# Variants of a nanobody designed against 5-carboxymethyl-2-hydroxymuconate isomerase

The starting design is a 120-residue nanobody (VHH) that sits across two helical stretches and a loop of its target, 5-carboxymethyl-2-hydroxymuconate isomerase from Alphaproteobacteria. All structures and binding effects described here are computed predictions, not experimental measurements.

Target sequence: MPNVKLYIDDSRYAEARPRISALLPGLRDMLCARLEVDRAACQLAVLPVLALPDQPGINAELHVLPRASRSRDRLEAVAAELRTLLAQDSGLTVAVRIVTLDAATYVALK

Starting binder sequence: ELQLVESGGGLVQAGGSLTVSCAASGDISRVYFMGWSRQAPGKERELVAEISRTGILLYADTVKGRFTISRDNAKNTLYLQMNSLKPEDTAMYYCAAGGSDRKGKFVYHWGQGTQVTVSG

The two are predicted to dock like this:
Amino acid sequence: MPNVKLYIDDSRYAEARPRISALLPGLRDMLCARLEVDRAACQLAVLPVLALPDQPGINAELHVLPRASRSRDRLEAVAAELRTLLAQDSGLTVAVRIVTLDAATYVALK
Amino acid sequence: ELQLVESGGGLVQAGGSLTVSCAASGDISRVYFMGWSRQAPGKERELVAEISRTGILLYADTVKGRFTISRDNAKNTLYLQMNSLKPEDTAMYYCAAGGSDRKGKFVYHWGQGTQVTVSG
């Protein structure tokens, strides 16, 4: 499971929206392959937000469950790939944050 | 159908170098990363190196600084340059590709392997 939110500076959103929208299916497929999950397990959304002008234009937040295959090195590689794809597509500065959830307390109703 | 064919394995002395390669053929449109894993007799298969579609690299700690993965996109060929080889590098080396099928399921594809033997 990755749950993925892409927070984009609202002042840049209208300009970037067509390109980001076109990128989303490919981003989902990359995340599924790298995190070794089926497509249905990846939730991906874009949210325009009010942001300060000296912050990254996109702040990507990933919540994942722990797995042995999801080492810190693996998650760093996923973050780098996501940052690269988003920056190349949008032309915006991108920050990526990955948080591993506690499987014992995490609840999702789908 | 995706096919992966390894070559370049052989016998090499400790401290030596060897390059193995993997030719990919068929439909690669759903492949998002390729890599190398290895399996020594009596051991589980372990990841050696991966390269993603955008060029992001991942190496096992045991090979960092000694092995280099690279890709020739024009030939759909994956390489593993192995330097400073040690007897513990002896294994069957498998090419792997990860991606999705048409229904969105995660799928690994594997080659048949090429033997690397490090003596001395």
């Amino acid at each position: 499971m990755p749950n993925v939110k892409l927070y984009i500076d609202d002042s840049r959103y209208a300009e970037a929206r067509p390109r980001i929208s076109a990128l989303l299916p490919g981003l989902r497929d990359m995340l599924c392959a790298r995190l070794e999950v089926d497509r249905a397990a990846c939730q991906l959304a874009v949210l325009p937000v009010l942001a300060l002008p000296d912050q990254p234009g996109i702040n990507a937040e990933l919540h994942v469950l722990p797995r042995a295959s999801r080492s810190r090195d693996r998650l760093e590689a996923v973050a780098a790939e996501l940052r690269t794809l988003l920056a190349q597509d949008s032309g915006l500065t991108v920050a990526v944050r990955i948080v591993t959830l506690d499987a014992a307390t995490y609840v999702a109703l789908k | 159908e995706l096919q992966l064919v390894e070559s370049g394995g052989g016998l090499v002395q400790a401290g030596g170098s060897l390059t193995v390669s993997c030719a990919a053929s068929g439909d690669i449109s759903r492949v998002y990363f390729m890599g190398w894993s290895r399996q020594a007799p009596g051991k589980e298969r372990e990841l050696v190196a991966e390269i993603s579609r955008t060029g992001i690299l991942l190496y096992a700690d045991t090979v960092k600084g000694r092995f280099t993965i690279s890709r020739d996109n024009a030939k759909n060929t994956l390489y593993l340059q192995m330097n400073s080889l040690k007897p513990e590098d002896t294994a069957m080396y498998y090419c792997a590709a990860g991606g999705s099928d048409r229904k969105g399921k995660f799928v690994y594809h594997w080659g048949q392997g090429t033997q690397v033997t490090v003596s001395g």

Numbering is sequential along each chain and follows no antibody scheme. In the binder's CDR1, Tyr32 and Phe33 cover the target helix bearing Asp29, Met30, Ala33 and Arg34. CDR2 lies along the target from Asp73 to Leu85, and CDR3 follows the target loop from Glu36 to Arg39. Each candidate is made from and compared with the reference, the best design so far, which is initially the starting design.

1. D101L+G104I gives far lower predicted affinity. In the reference, binder Gly104 forms a backbone-to-backbone hydrogen bond with target Arg39, while binder Asp101 has no consistent partner. The candidate cannot be placed reliably on the target. A branched side chain at 104 may distort CDR3, although the two replacements are not separated here.

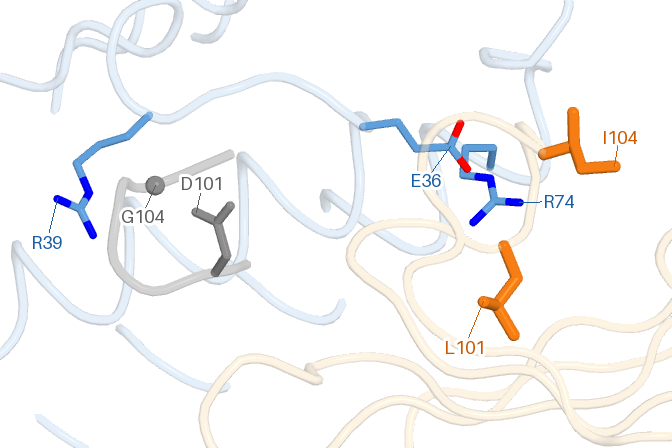
D101L+G104I laid onto the reference pose, with old side chains in gray, new ones in orange, and target Glu36, Arg39 and Arg74 in blue. These views use one predicted model apiece and draw its polar contacts as dashes; the text counts only contacts that most of the models share.

2. With G104S alone, predicted affinity is far lower. No dependable pose remains in which to look for the backbone bond to target Arg39. Since even serine is poorly tolerated, the position probably needs the close approach or unusual backbone angles that glycine allows.

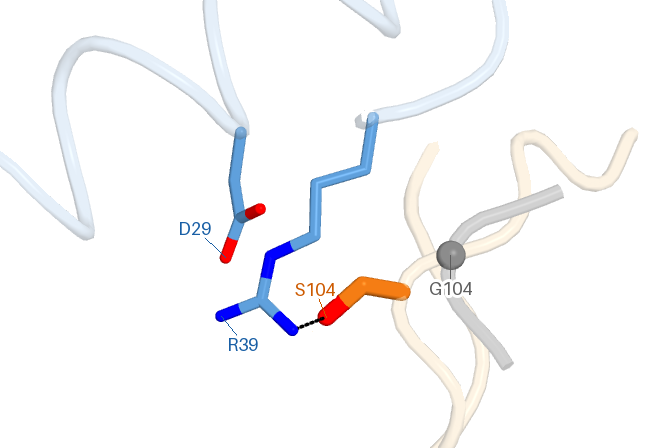
G104S beside target Asp29 and Arg39.

3. F33Y+F106H has higher predicted affinity and becomes the reference. Binder Tyr33 rests against target Ala33 and Arg34, as phenylalanine does. Binder His106 keeps the contacts with target Ala33 and Glu36 and the backbone hydrogen bond to Asp38, but not the contact with Val37, and binder Lys105 gains a salt bridge to Asp38. More polar rings may suit this charged surface, though neither replacement can be credited alone.

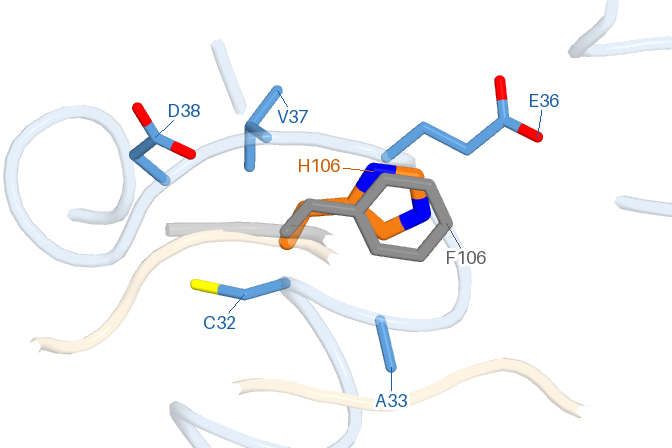
F106H with target Cys32, Ala33, Glu36, Val37 and Asp38.

4. R30I lowers predicted affinity. Binder Arg30 forms a salt bridge with target Asp29, while also lying near the like charge of target Arg39; isoleucine makes no lasting contact. Binder Tyr32 stops packing against Asp29, and both it and binder Thr54 gain hydrogen bonds to target Glu81. The losses at Asp29 appear to outweigh these gains.

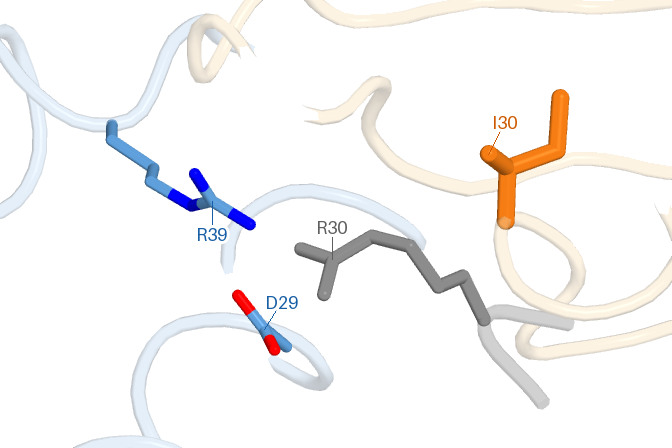
R30I near target Asp29 and Arg39.

5. For R30Y+R102D, predicted affinity is lower. Binder Tyr30 offers nothing in place of the salt bridge to target Asp29. Position 102 only grazes target Arg39 as either arginine or aspartate, so the charge reversal yields no new ion pair. The missing bridge is a plausible cause, despite added contacts from binder Thr54 to target Glu81 and from binder His106 to target Val37.

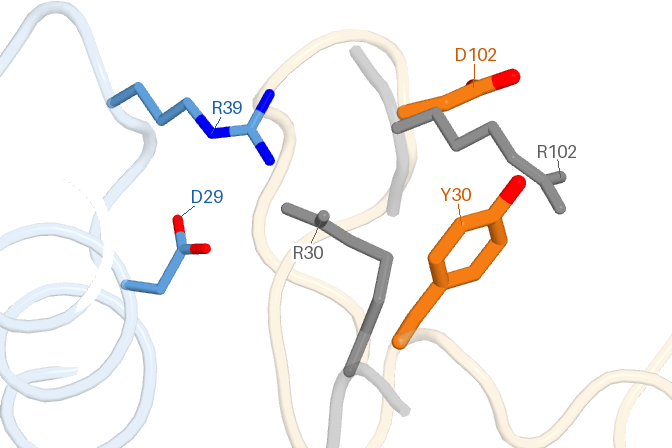
R30Y+R102D with target Asp29 and Arg39.

6. T54K+K105E+H106K makes predicted affinity far lower. In the reference, binder Thr54 touches target Leu85, Lys105 pairs with target Asp38, and His106 lies against target Ala33 and Glu36. The candidate's placement is uncertain. Glutamate at 105 would turn an attraction into a repulsion, and the new lysines may pack poorly, but their shares of the loss are unknown.

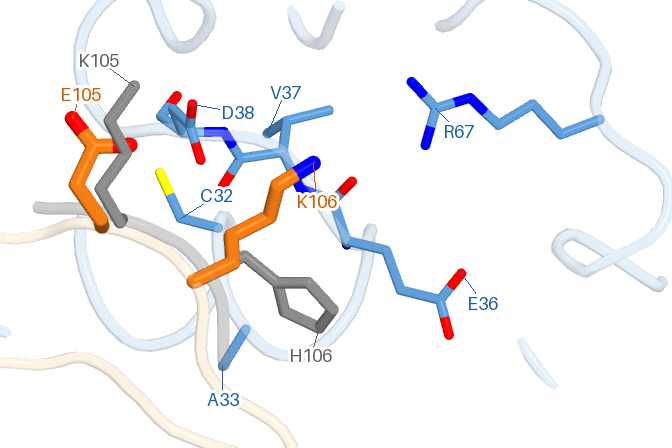
K105E+H106K laid onto the reference pose, near target residues including Ala33, Glu36 and Asp38.

7. R30L+G99D has far lower predicted affinity and no well-defined pose. Leucine cannot reproduce the salt bridge from binder Arg30 to target Asp29. Binder Gly99 just brushes target Ala33, so aspartate there may crowd the helix and bring negative charge toward an acidic neighborhood.

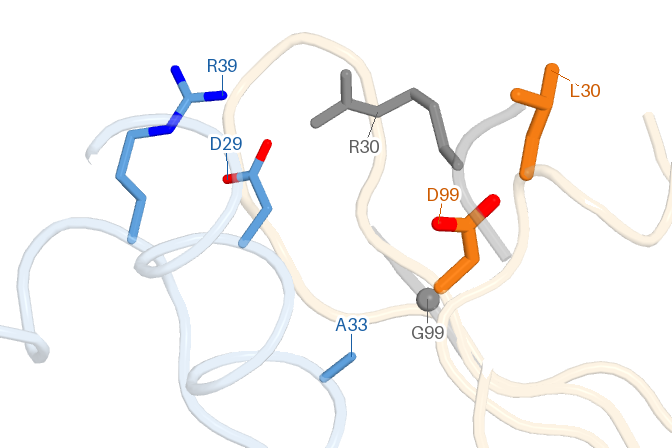
R30L+G99D laid onto the reference pose, with target Asp29, Ala33 and Arg39.

8. After I56M, predicted affinity is far lower. Binder Ile56 nestles against target Ala77, Ala80 and Glu81, whereas the methionine candidate has no trustworthy placement. Both residues are hydrophobic, which suggests that shape matters: a compact, branched side chain may fit this alanine patch better than a long, flexible one.

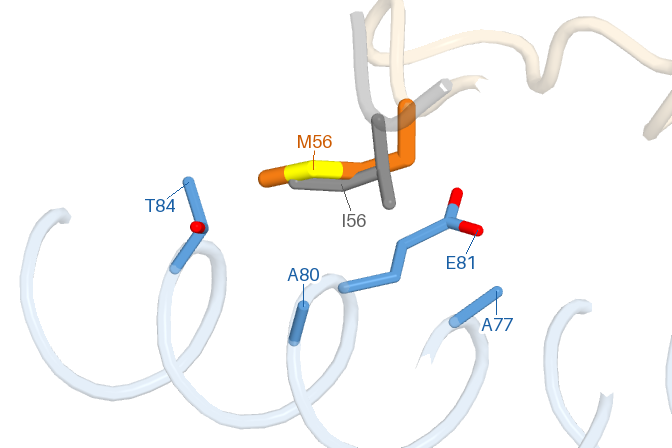
I56M with target Ala77, Ala80, Glu81 and Thr84.

9. Y32S leaves predicted affinity far lower. The ring of binder Tyr32 spreads over target Asp29, Met30 and Ala33, and with serine the complex is no longer modelled with confidence. Serine retains a hydroxyl but is probably too small to cover this face of the helix.

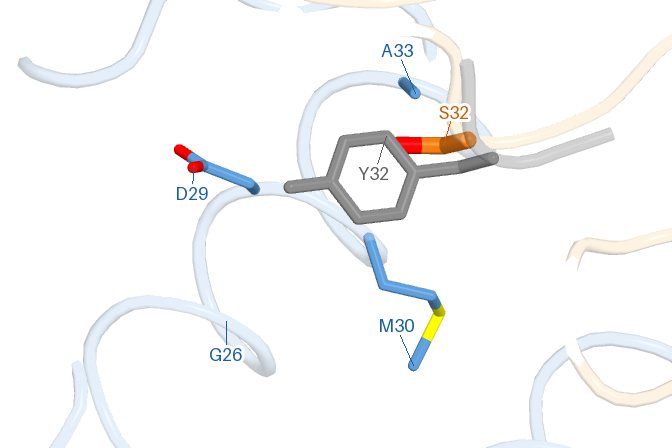
Y32S with target Gly26, Asp29, Met30 and Ala33.

10. With S100H, predicted affinity is lower. Binder Ser100 scarcely reaches target Asp29, while histidine meets target Asp29, Cys32 and Ala33 and hydrogen-bonds to the backbone of Val37. These added contacts do not explain the decline; partly burying a rigid, polar ring may carry a cost.

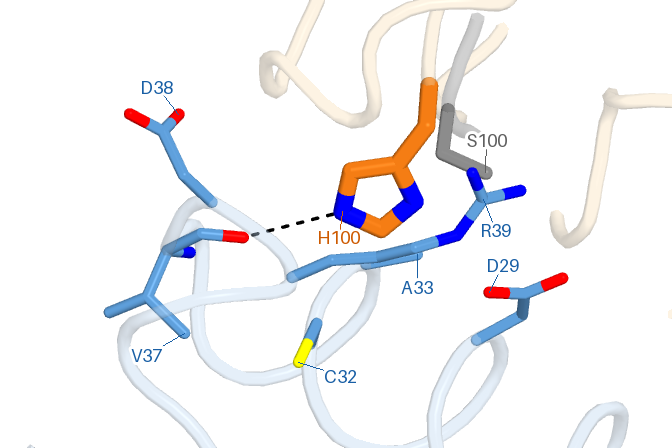
S100H among target residues including Asp29, Cys32, Ala33 and Val37.

11. T54H results in lower predicted affinity. Binder Thr54 leans on target Leu85, but the candidate's pose is too uncertain to assign contacts to histidine. The ring may be too bulky for a spot that accommodates threonine.

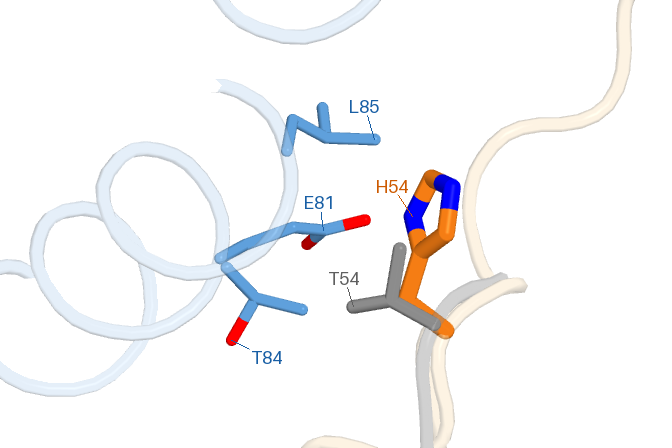
T54H beside target Glu81, Thr84 and Leu85.

12. For Y33D+E50W+H106Y, predicted affinity is far lower, and no reliable pose emerges. Tryptophan cannot form the salt bridges that binder Glu50 makes with target Arg34 and Arg74. Aspartate at 33 removes the ring lying on target Ala33 and Arg34, and tyrosine at 106 enlarges the ring beside target Glu36. Losing the salt bridges is probably costly, but any of the replacements could contribute.

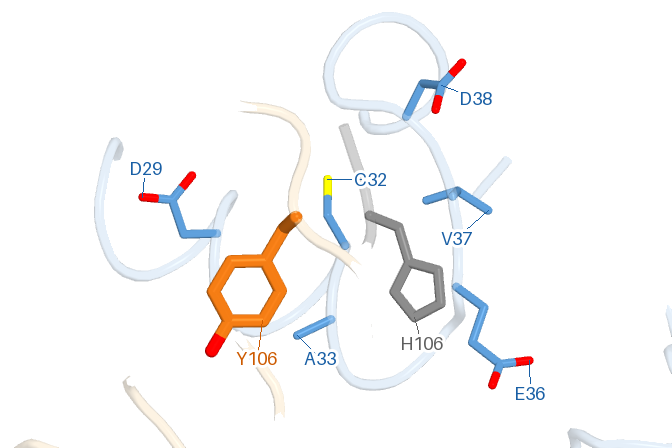
H106Y near target residues including Ala33, Glu36, Val37 and Asp38.

13. S100L gives higher predicted affinity and is carried into the new reference. Where binder Ser100 only skims target Asp29, leucine packs against Asp29 and Cys32. Binder Arg30 also no longer sits close to target Arg39. Set beside candidate 10, this suggests that the space is better filled by an aliphatic side chain than by a polar ring.

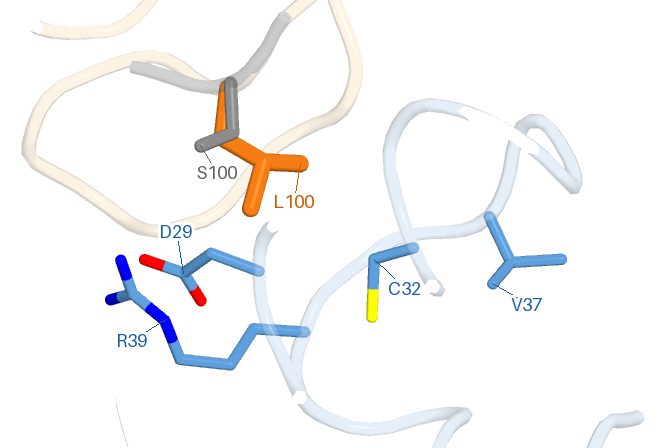
S100L with target Asp29, Cys32, Val37 and Arg39.

14. With R30S+L100N+H106F, predicted affinity is far lower. In this reference binder Arg30 has no stable contact, and serine makes none either. Binder His106 now reaches target Val37 as well, and phenylalanine has the same partners. At 100, asparagine trades leucine's packing against target Asp29 and Cys32 for a hydrogen bond to the Val37 backbone. Elsewhere, binder Tyr32 shifts its packing from target Asp29 to Glu81, binder Thr54 and Ile56 lose contact with target Glu81 and Ala80 respectively, and binder Asp101 gains a backbone hydrogen bond to target Arg39. The polar residue at 100 is a reasonable suspect, though it is not tested alone.

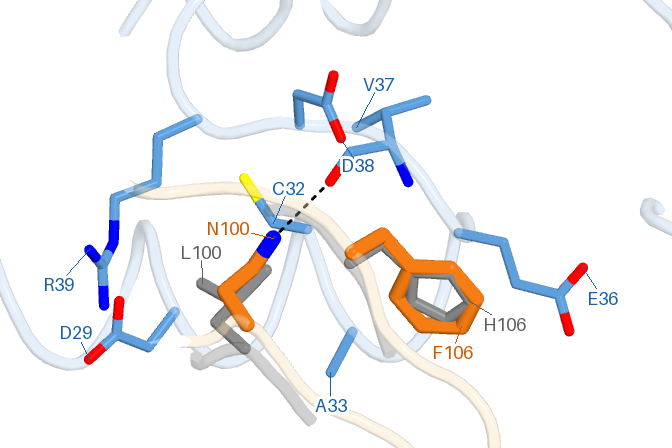
L100N+H106F among target residues including Asp29, Cys32, Glu36 and Val37.

15. Y59H+L100M+H106I has higher predicted affinity and becomes the reference. Binder Met100 keeps leucine's contacts with target Asp29 and Cys32 and extends to Ala33, Asp38 and Arg39. Binder Ile106 gives up target Ala33 but retains Glu36, Val37 and the backbone bond to Asp38. Neither residue at 59 engages the target steadily. Binder Tyr108 gains packing and a hydrogen bond with target Glu36, and binder Thr54 reaches target Thr84. Methionine's flexible reach may help, but the gain belongs to the replacements as a set.

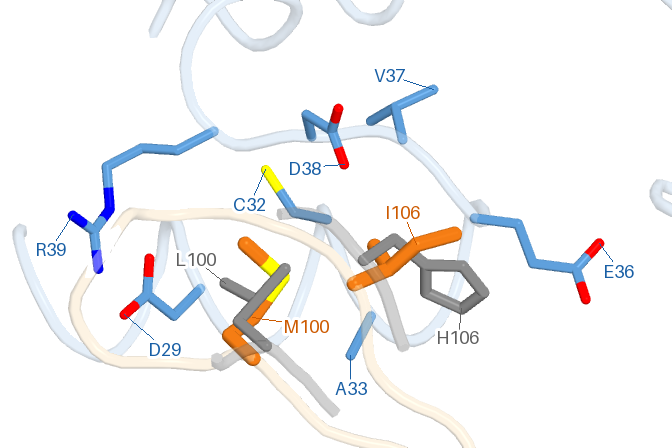
L100M+H106I with target Asp29, Cys32, Ala33 and the loop from Glu36 to Arg39.

16. Y32K+G99W gives far lower predicted affinity, and the candidate cannot be positioned with confidence. Lysine removes the binder ring that covers target Asp29, Met30 and Ala33, while tryptophan adds considerable bulk where binder Gly99 lightly touches Ala33. Lost packing and crowding are both plausible, in keeping with candidates 9 and 7.

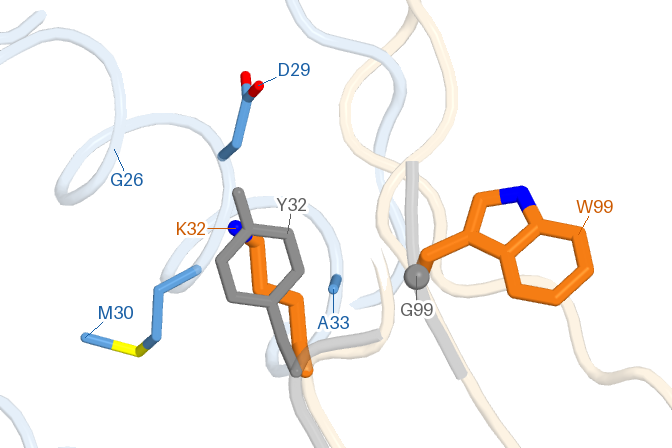
Y32K+G99W laid onto the reference pose, with target Gly26, Asp29, Met30 and Ala33.

The best design overall is candidate 15. It differs from the starting design by F33Y+Y59H+S100M+F106I, has far higher predicted affinity, and forms a confidently modelled interface.

Final binder sequence: ELQLVESGGGLVQAGGSLTVSCAASGDISRVYYMGWSRQAPGKERELVAEISRTGILLHADTVKGRFTISRDNAKNTLYLQMNSLKPEDTAMYYCAAGGMDRKGKIVYHWGQGTQVTVSG

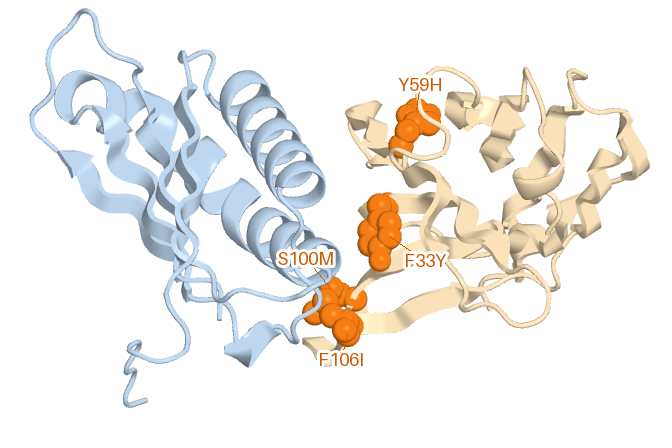
The whole final complex, with the target in pale blue, the binder in pale orange, and side chains that differ from the start as orange spheres.

On the target helix from Asp29 to Arg34, the predictions favor aromatic rings at binder positions 32 and 33 and a nonpolar side chain, leucine or methionine, at 100. Along the target loop they favor binder Gly104 for its backbone bond to Arg39, Lys105 opposite Asp38, and a residue at 106, isoleucine in the best design, that covers Glu36 and Val37 while preserving the backbone bond to Asp38. On the other helix they favor the compact, branched binder residues Thr54 and Ile56. The best design also retains binder Glu50 between target Arg34 and Arg74, along with polar contacts from binder Ser52, Lys64 and Tyr108, three positions that no candidate varies.

The predictions disfavor adding a side chain at 104, removing the ring at 32, and placing methionine at 56, histidine at 54 or 100, or isoleucine at 30. Side chains at 99, asparagine at 100, charge reversal at 105 and loss of Glu50 also look unfavorable, although that evidence comes only from combined replacements.